Interviewer: This site on a bacterial DUF4326 domain-containing protein mixes positively charged arginines with aromatic rings and exposed loop backbone. How does a small binder satisfy all three?

The target is: MTTEVINIKDAPAGWRENPAYVYIGRSGRGMSSLFGNPVRFGYKCPTCKQLHPYNDEGRWEMCYRLYLEKRLFADRQFKELVKRLRGKTLVCFCKPNPCHGDILAEYAEKLP

The starting minibinder, 87 residues long, is: QLDLEGLTKEETARYLELAAEIFEKNPGPYSEKAAERLRNIAETFRNWEPKAEDEEMVLLRGDDKLDDMEGLLRAKGLLDEFKKAIN

Backbone model:
């Protein structure tokens, strides 16, 4: 069983109606998403409260990981939603760039 | 703030490429990697063949990536140079 991350350009037709696929990007324009990355380059980080320069040697990844762990601990409903990602294909726009989806998939696989 | 919303995927890719060019012209810490990231995103938009069902995703992701581009330009003090280039 593996939870995978793909770029939306590689998603099959009808993927939004297929429960094996989950959009993990940010919400907007009438689209809602539960799994968007709140850590953005050039904006104040919700975890460390500092700006992240691009490619900051994994610091944004650390900040996203801490955000995710804190939310999983504090929000049981969100924790169950993340567990339901196990074995699914997560759809993002990031690949081949480093992606918060890889961290999200890691936690979906390892949550008890 | 650039107010770049609702662009086509081709327009979005072009703005991302322009920002990448600006980073390439302004070498410094992380400039080459910022340009690489922006060009990868632009390539996704140029090579993406969305279905009708994905139409709002094109707009949503375009807006989000243009906001990310703005943040990168601002963090490096290049936003004014970008604004001049698009006017």

Designer: It has to balance charge, nonpolar packing and hydrogen bonding, here mainly from its second and third helices. Every structure and binding effect we discuss is computed, not measured.

Interviewer: Take the binder swap A34D. Ala34, in helix 2, rests against the target's Tyr54.

Designer: Computed binding goes up, and this becomes the working design. Asp34 hydrogen-bonds to the backbone of target Tyr54 and Asn55, which a methyl group cannot do. That probably helps outweigh hydrogen bonds lost elsewhere, to target Asn7 and Asn97.

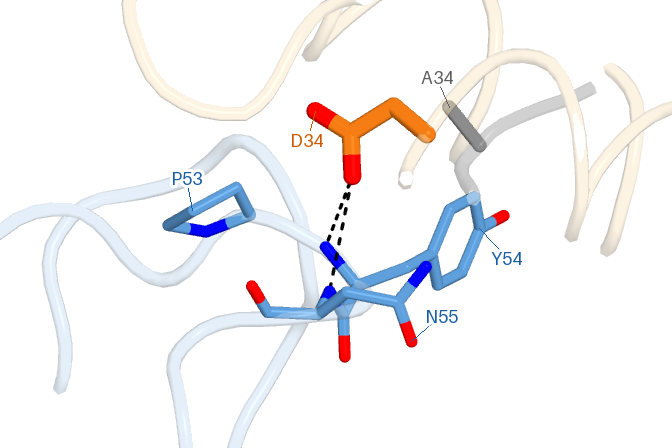
A34D beside target Pro53, Tyr54 and Asn55, with the old side chain gray, the new one orange and target residues blue. In every panel, a dashed line is a polar contact in that particular model; the text follows the consensus of the predictions, so the two can differ.

Interviewer: What about I41A? Ile41, in the same helix, only grazes target Tyr54, Phe93 and Asn97.

Designer: The predicted effect is negative, so isoleucine stays. Alanine makes no lasting contact, and binder Leu38 loses its hold on target Tyr54. Isoleucine's bulk may support the surrounding packing.

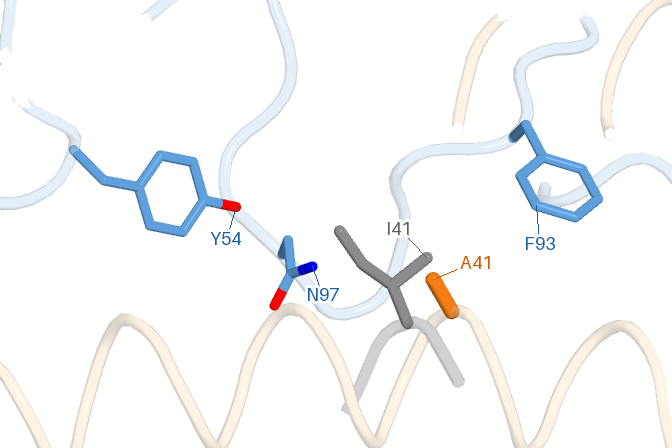
I41A with target Tyr54, Phe93 and Asn97.

Interviewer: One variant combines Y30N, D34I and E53L. Tyr30, in a binder loop, lies against target Pro53, Asn55, Asp56 and Glu57. Asp34 has its backbone bonds, and Glu53, in helix 3, touches target Ala13 and hydrogen-bonds to Gly14 and Arg16.

Designer: It is far less likely to bind, by the model, and is dropped. No reliable bound arrangement emerges. Losing a ring and two hydrogen-bonding carboxylates could weaken several anchors, but the blame cannot be divided.

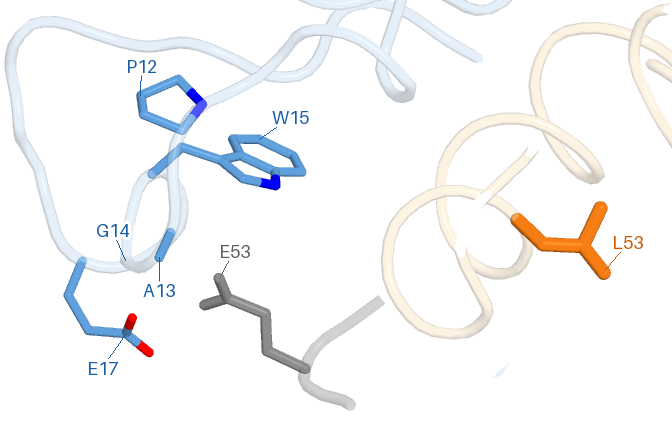
E53L laid onto the earlier design's pose, near target Ala13, Gly14, Trp15 and Glu17.

Interviewer: And Y30R alone, replacing the ring that lies along the target's Pro53 loop?

Designer: Computed binding goes down, so Tyr30 remains. The binder's placement becomes uncertain. A flat ring plausibly fits against proline better than a flexible, charged chain does.

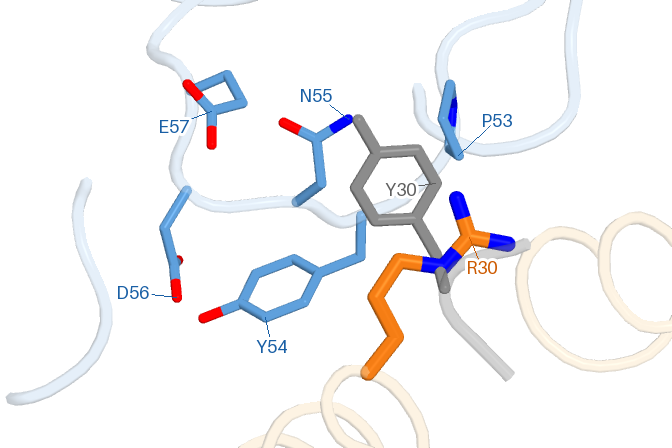
Y30R beside the target loop from Pro53 to Glu57.

Interviewer: How does E53M fare? Besides bonding to the target's Gly14 backbone, Glu53 sits near a like charge, target Glu17.

Designer: It is expected to reduce affinity sharply, and is discarded. The model cannot settle on a complex. Methionine, like leucine, would remove the repulsion but cannot replace the carboxylate's hydrogen bond, which suggests that bond matters more.

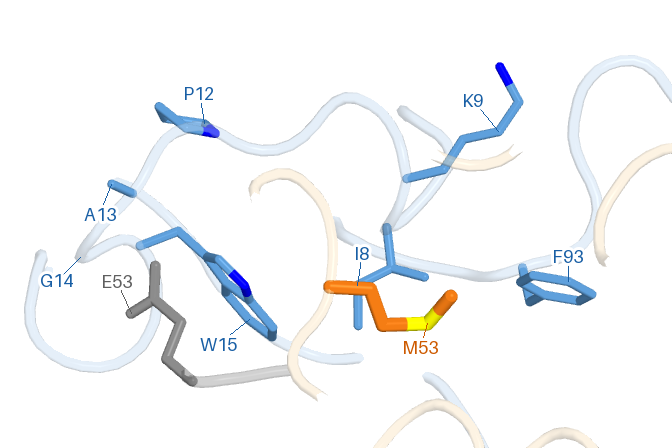
E53M laid onto the earlier design's pose, near target Pro12, Ala13, Gly14 and Trp15.

Interviewer: E56L changes a helix 3 glutamate that just brushes target Arg29.

Designer: The predicted effect is strongly negative, and Glu56 stays. There is no dependable structure to inspect, and so faint an original contact does not explain the loss. Longer-range attraction to the target's arginines might contribute.

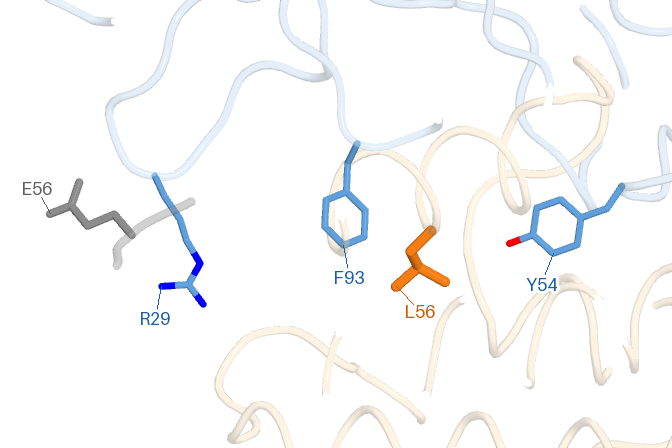
E56L laid onto the earlier design's pose, with target Arg29, Tyr54 and Phe93.

Interviewer: Then L60N, where the helix 3 leucine nestles against target Gly28, Arg29 and Met31?

Designer: Computed binding is essentially unchanged, and the working design keeps leucine. Of those partners, Asn60 retains only Gly28. Elsewhere the binder gains contact with target Pro96 and Asn97 and loses some with Lys9 and Asn55, so the changes may cancel.

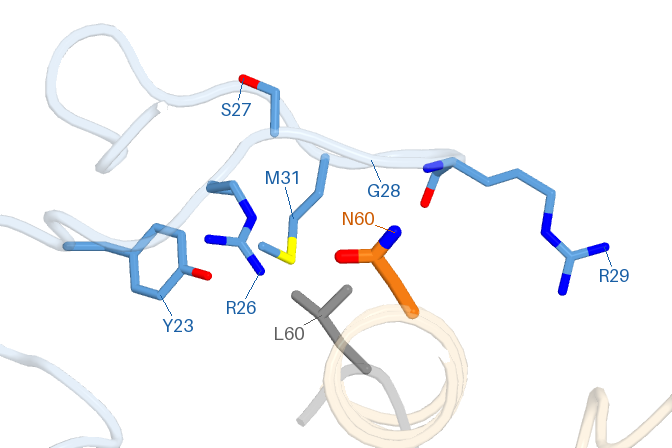
L60N near target Gly28, Arg29 and Met31.

Interviewer: D64K reverses a charge in helix 3. Asp64 forms a salt bridge with target Arg26.

Designer: This variant is less likely to bind, by the model, and is set aside. Lys64 reaches the backbone of target Ser27 with a hydrogen bond, but puts positive charge beside Arg26. The lost ion pair probably costs more than the new bond returns.

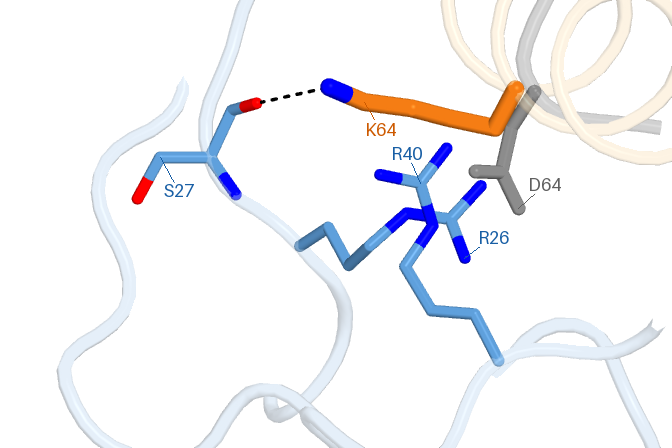
D64K with target Arg26, Ser27 and Arg40.

Interviewer: Consider R37Q, E53T and G71V together. Arg37, in helix 2, contacts target Tyr54 and Asn97 and bonds to the Pro98 backbone. Glu53 holds the target's Gly14 backbone, while Gly71, in helix 3, skims target Gly42 and Tyr43.

Designer: Computed binding drops steeply, and none is kept. The binder has no convincing placement. The result fits the earlier losses on replacing Glu53, though either accompanying swap could also hurt.

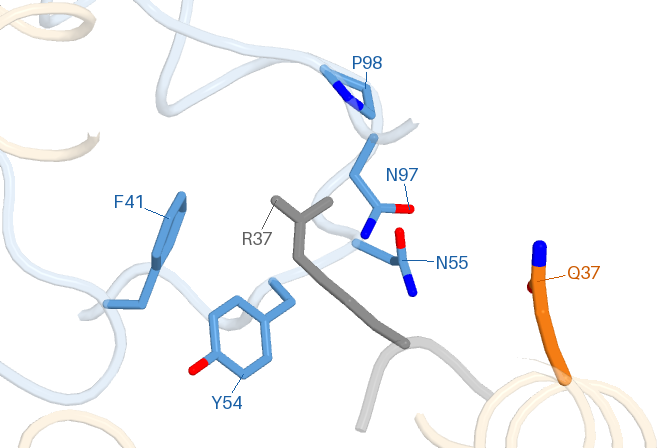
R37Q laid onto the earlier design's pose, near target Tyr54, Asn97 and Pro98.

Interviewer: What happens with L59E? Leu59, in helix 3, leans on target Arg29.

Designer: The swap is expected to reduce affinity, so leucine stays. A salt bridge looks possible on paper, but the predicted geometry is too uncertain to show one. Arginine also has a hydrocarbon stem, and leucine may be better suited to covering it.

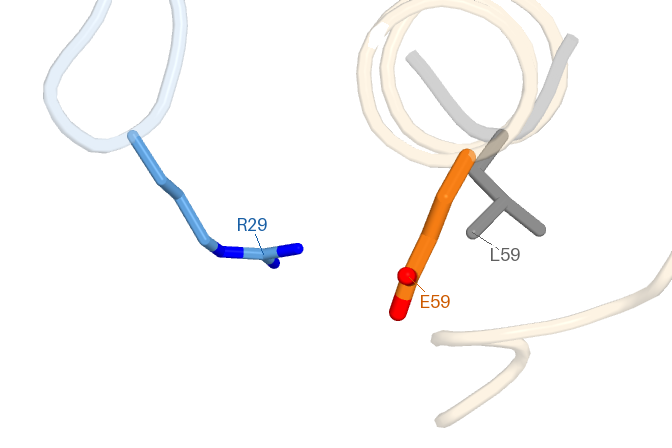
L59E beside target Arg29.

Interviewer: G6D approaches that same arginine from a binder loop, where Gly6 hardly reaches it.

Designer: The predicted effect is neutral, and Gly6 remains. Asp6 makes a salt bridge with target Arg29, while binder Asp34 loses its bond to target Asn55. These may offset each other, or an exposed ion pair may simply gain little over contact with water.

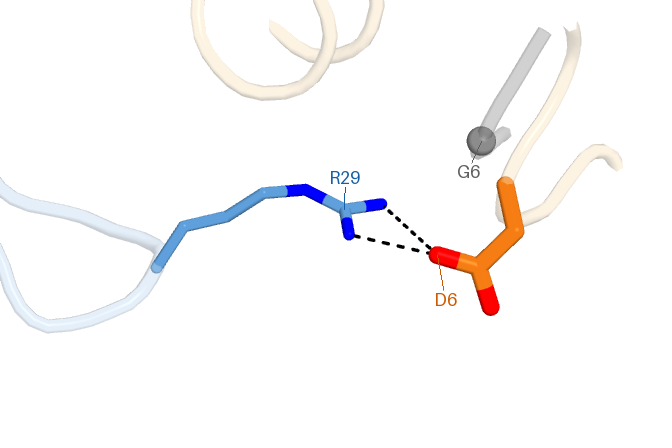
G6D beside target Arg29.

Interviewer: And D68Q? Asp68, in helix 3, has a salt bridge with target Arg40.

Designer: Computed binding goes up substantially, and D68Q joins A34D in the working design. Gln68 gives up the salt bridge, lies against target Phe41 and hydrogen-bonds to its backbone. Binder Asp67 also gains packing with target Tyr43. Glutamine is longer than aspartate and can donate a hydrogen bond, which likely suits this loop better.

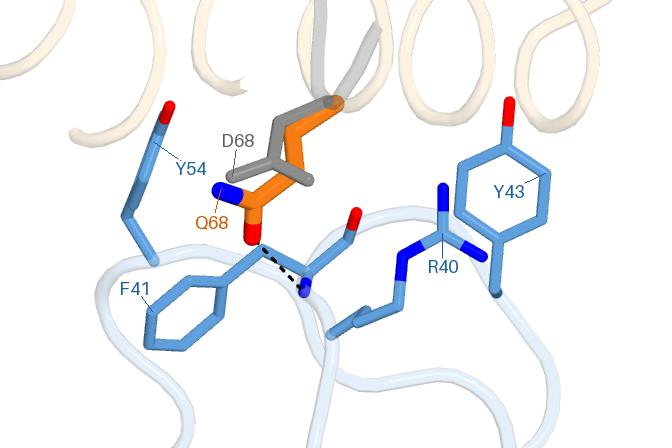
D68Q with target Arg40, Phe41, Tyr43 and Tyr54.

Interviewer: Now T44E, L60I and K76N. Thr44, in helix 2, touches target Lys9 and Phe93, Leu60 meets target Gly28 and Met31, and Lys76, in helix 3, has no regular partner on the target.

Designer: The combination is much less likely to bind, by the model, and is not carried forward. No trustworthy complex results. A carboxylate beside the Phe93 ring could be costly, but this variant isolates none of the swaps.

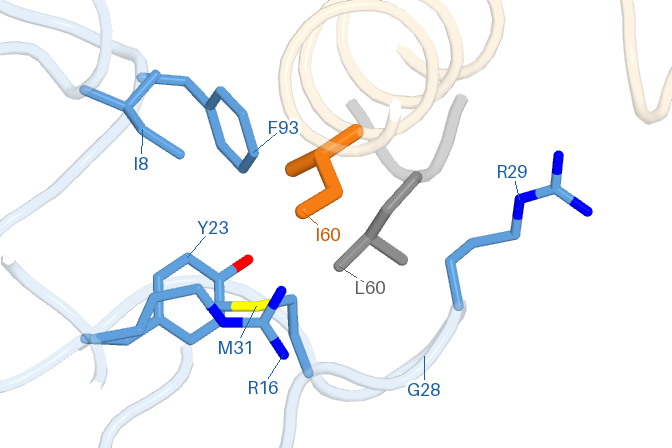
L60I with target Tyr23, Gly28, Arg29 and Met31.

Interviewer: What about L60I with R61T and G62A, all in helix 3? Leu60 has those same neighbors, Arg61 hydrogen-bonds to target Tyr23 and contacts Phe93, and Gly62 makes no persistent contact.

Designer: The predicted effect is positive, and all three enter the working design. Ile60 covers target Gly28, Arg29 and Met31. Thr61 keeps Phe93 but loses the Tyr23 bond, and Ala62 stays off the interface. Binder Tyr30 also gains a hydrogen bond to target Glu57. Better packing or alanine's preference for helices could be responsible, but no single swap earns the credit. Isoleucine is at least tolerated in this setting.

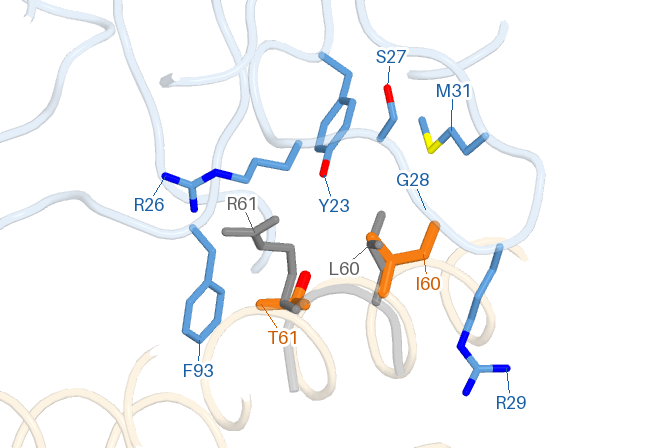
L60I and R61T near target Tyr23, Gly28, Arg29, Met31 and Phe93.

Interviewer: How about I41T? Ile41 now sits against target Tyr54.

Designer: Computed binding falls a long way, so Ile41 is retained. Thr41 hydrogen-bonds to target Asn97 but no longer packs against the tyrosine. Together with the alanine result, this suggests the position needs nonpolar bulk.

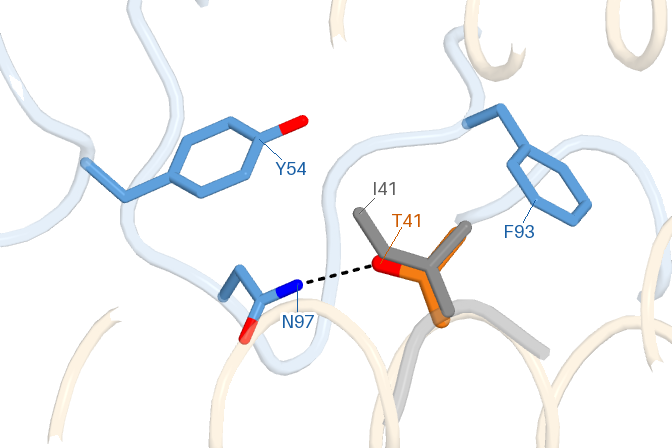
I41T with target Tyr54, Phe93 and Asn97.

Interviewer: And D64L, replacing the aspartate paired with target Arg26?

Designer: That is expected to reduce affinity, and Asp64 stays. Leucine touches Arg26 without pairing with its charge, and binder Gln68 shifts its hydrogen bond from target Phe41 to Tyr54. Since lysine and leucine both fall short, the negative charge itself seems useful.

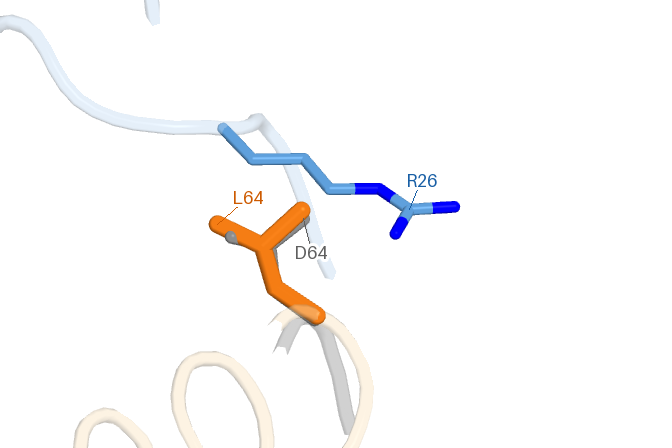
D64L beside target Arg26.

Interviewer: Which design comes out best overall?

Designer: The one carrying A34D, L60I, R61T, G62A and D68Q. Its computed binding is far above the starting design's, and its interface is predicted with confidence.

Its sequence is: QLDLEGLTKEETARYLELAAEIFEKNPGPYSEKDAERLRNIAETFRNWEPKAEDEEMVLITADDKLDQMEGLLRAKGLLDEFKKAIN

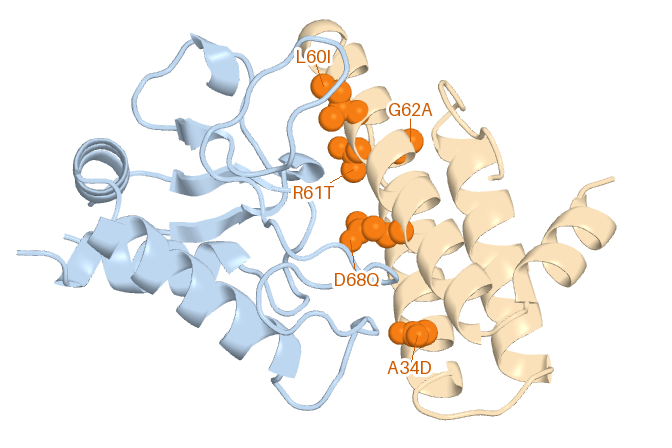
The whole final complex, with the target pale blue, the binder pale orange and side chains that differ from the start as orange spheres.

Interviewer: So what does this target want from a binder?

Designer: The predictions favor polar side chains that reach its loop backbone: binder Asp34 to target Tyr54, Glu53 to Gly14, and Gln68 to Phe41. They also favor an acid at binder position 64, facing target Arg26, and keeping binder Glu56, whose role is unclear.

For packing, they favor the binder's aromatic Tyr30 along the target's Pro53 loop, and nonpolar Ile41 and Leu59 against target Tyr54 and Arg29, respectively. Binder Thr44, Phe45, Trp48 and Thr61 gather around target Phe93, though their separate contributions are untested. Binder position 60 appears more forgiving.

The predictions argue against shrinking Ile41 or making it polar, and against putting hydrophobic residues in place of the acids at 53, 56 or 64. Nor do they reward an acid beside every arginine: adding one changes little at binder position 6 and lowers computed binding at 59, while at 68 they much prefer a neutral glutamine.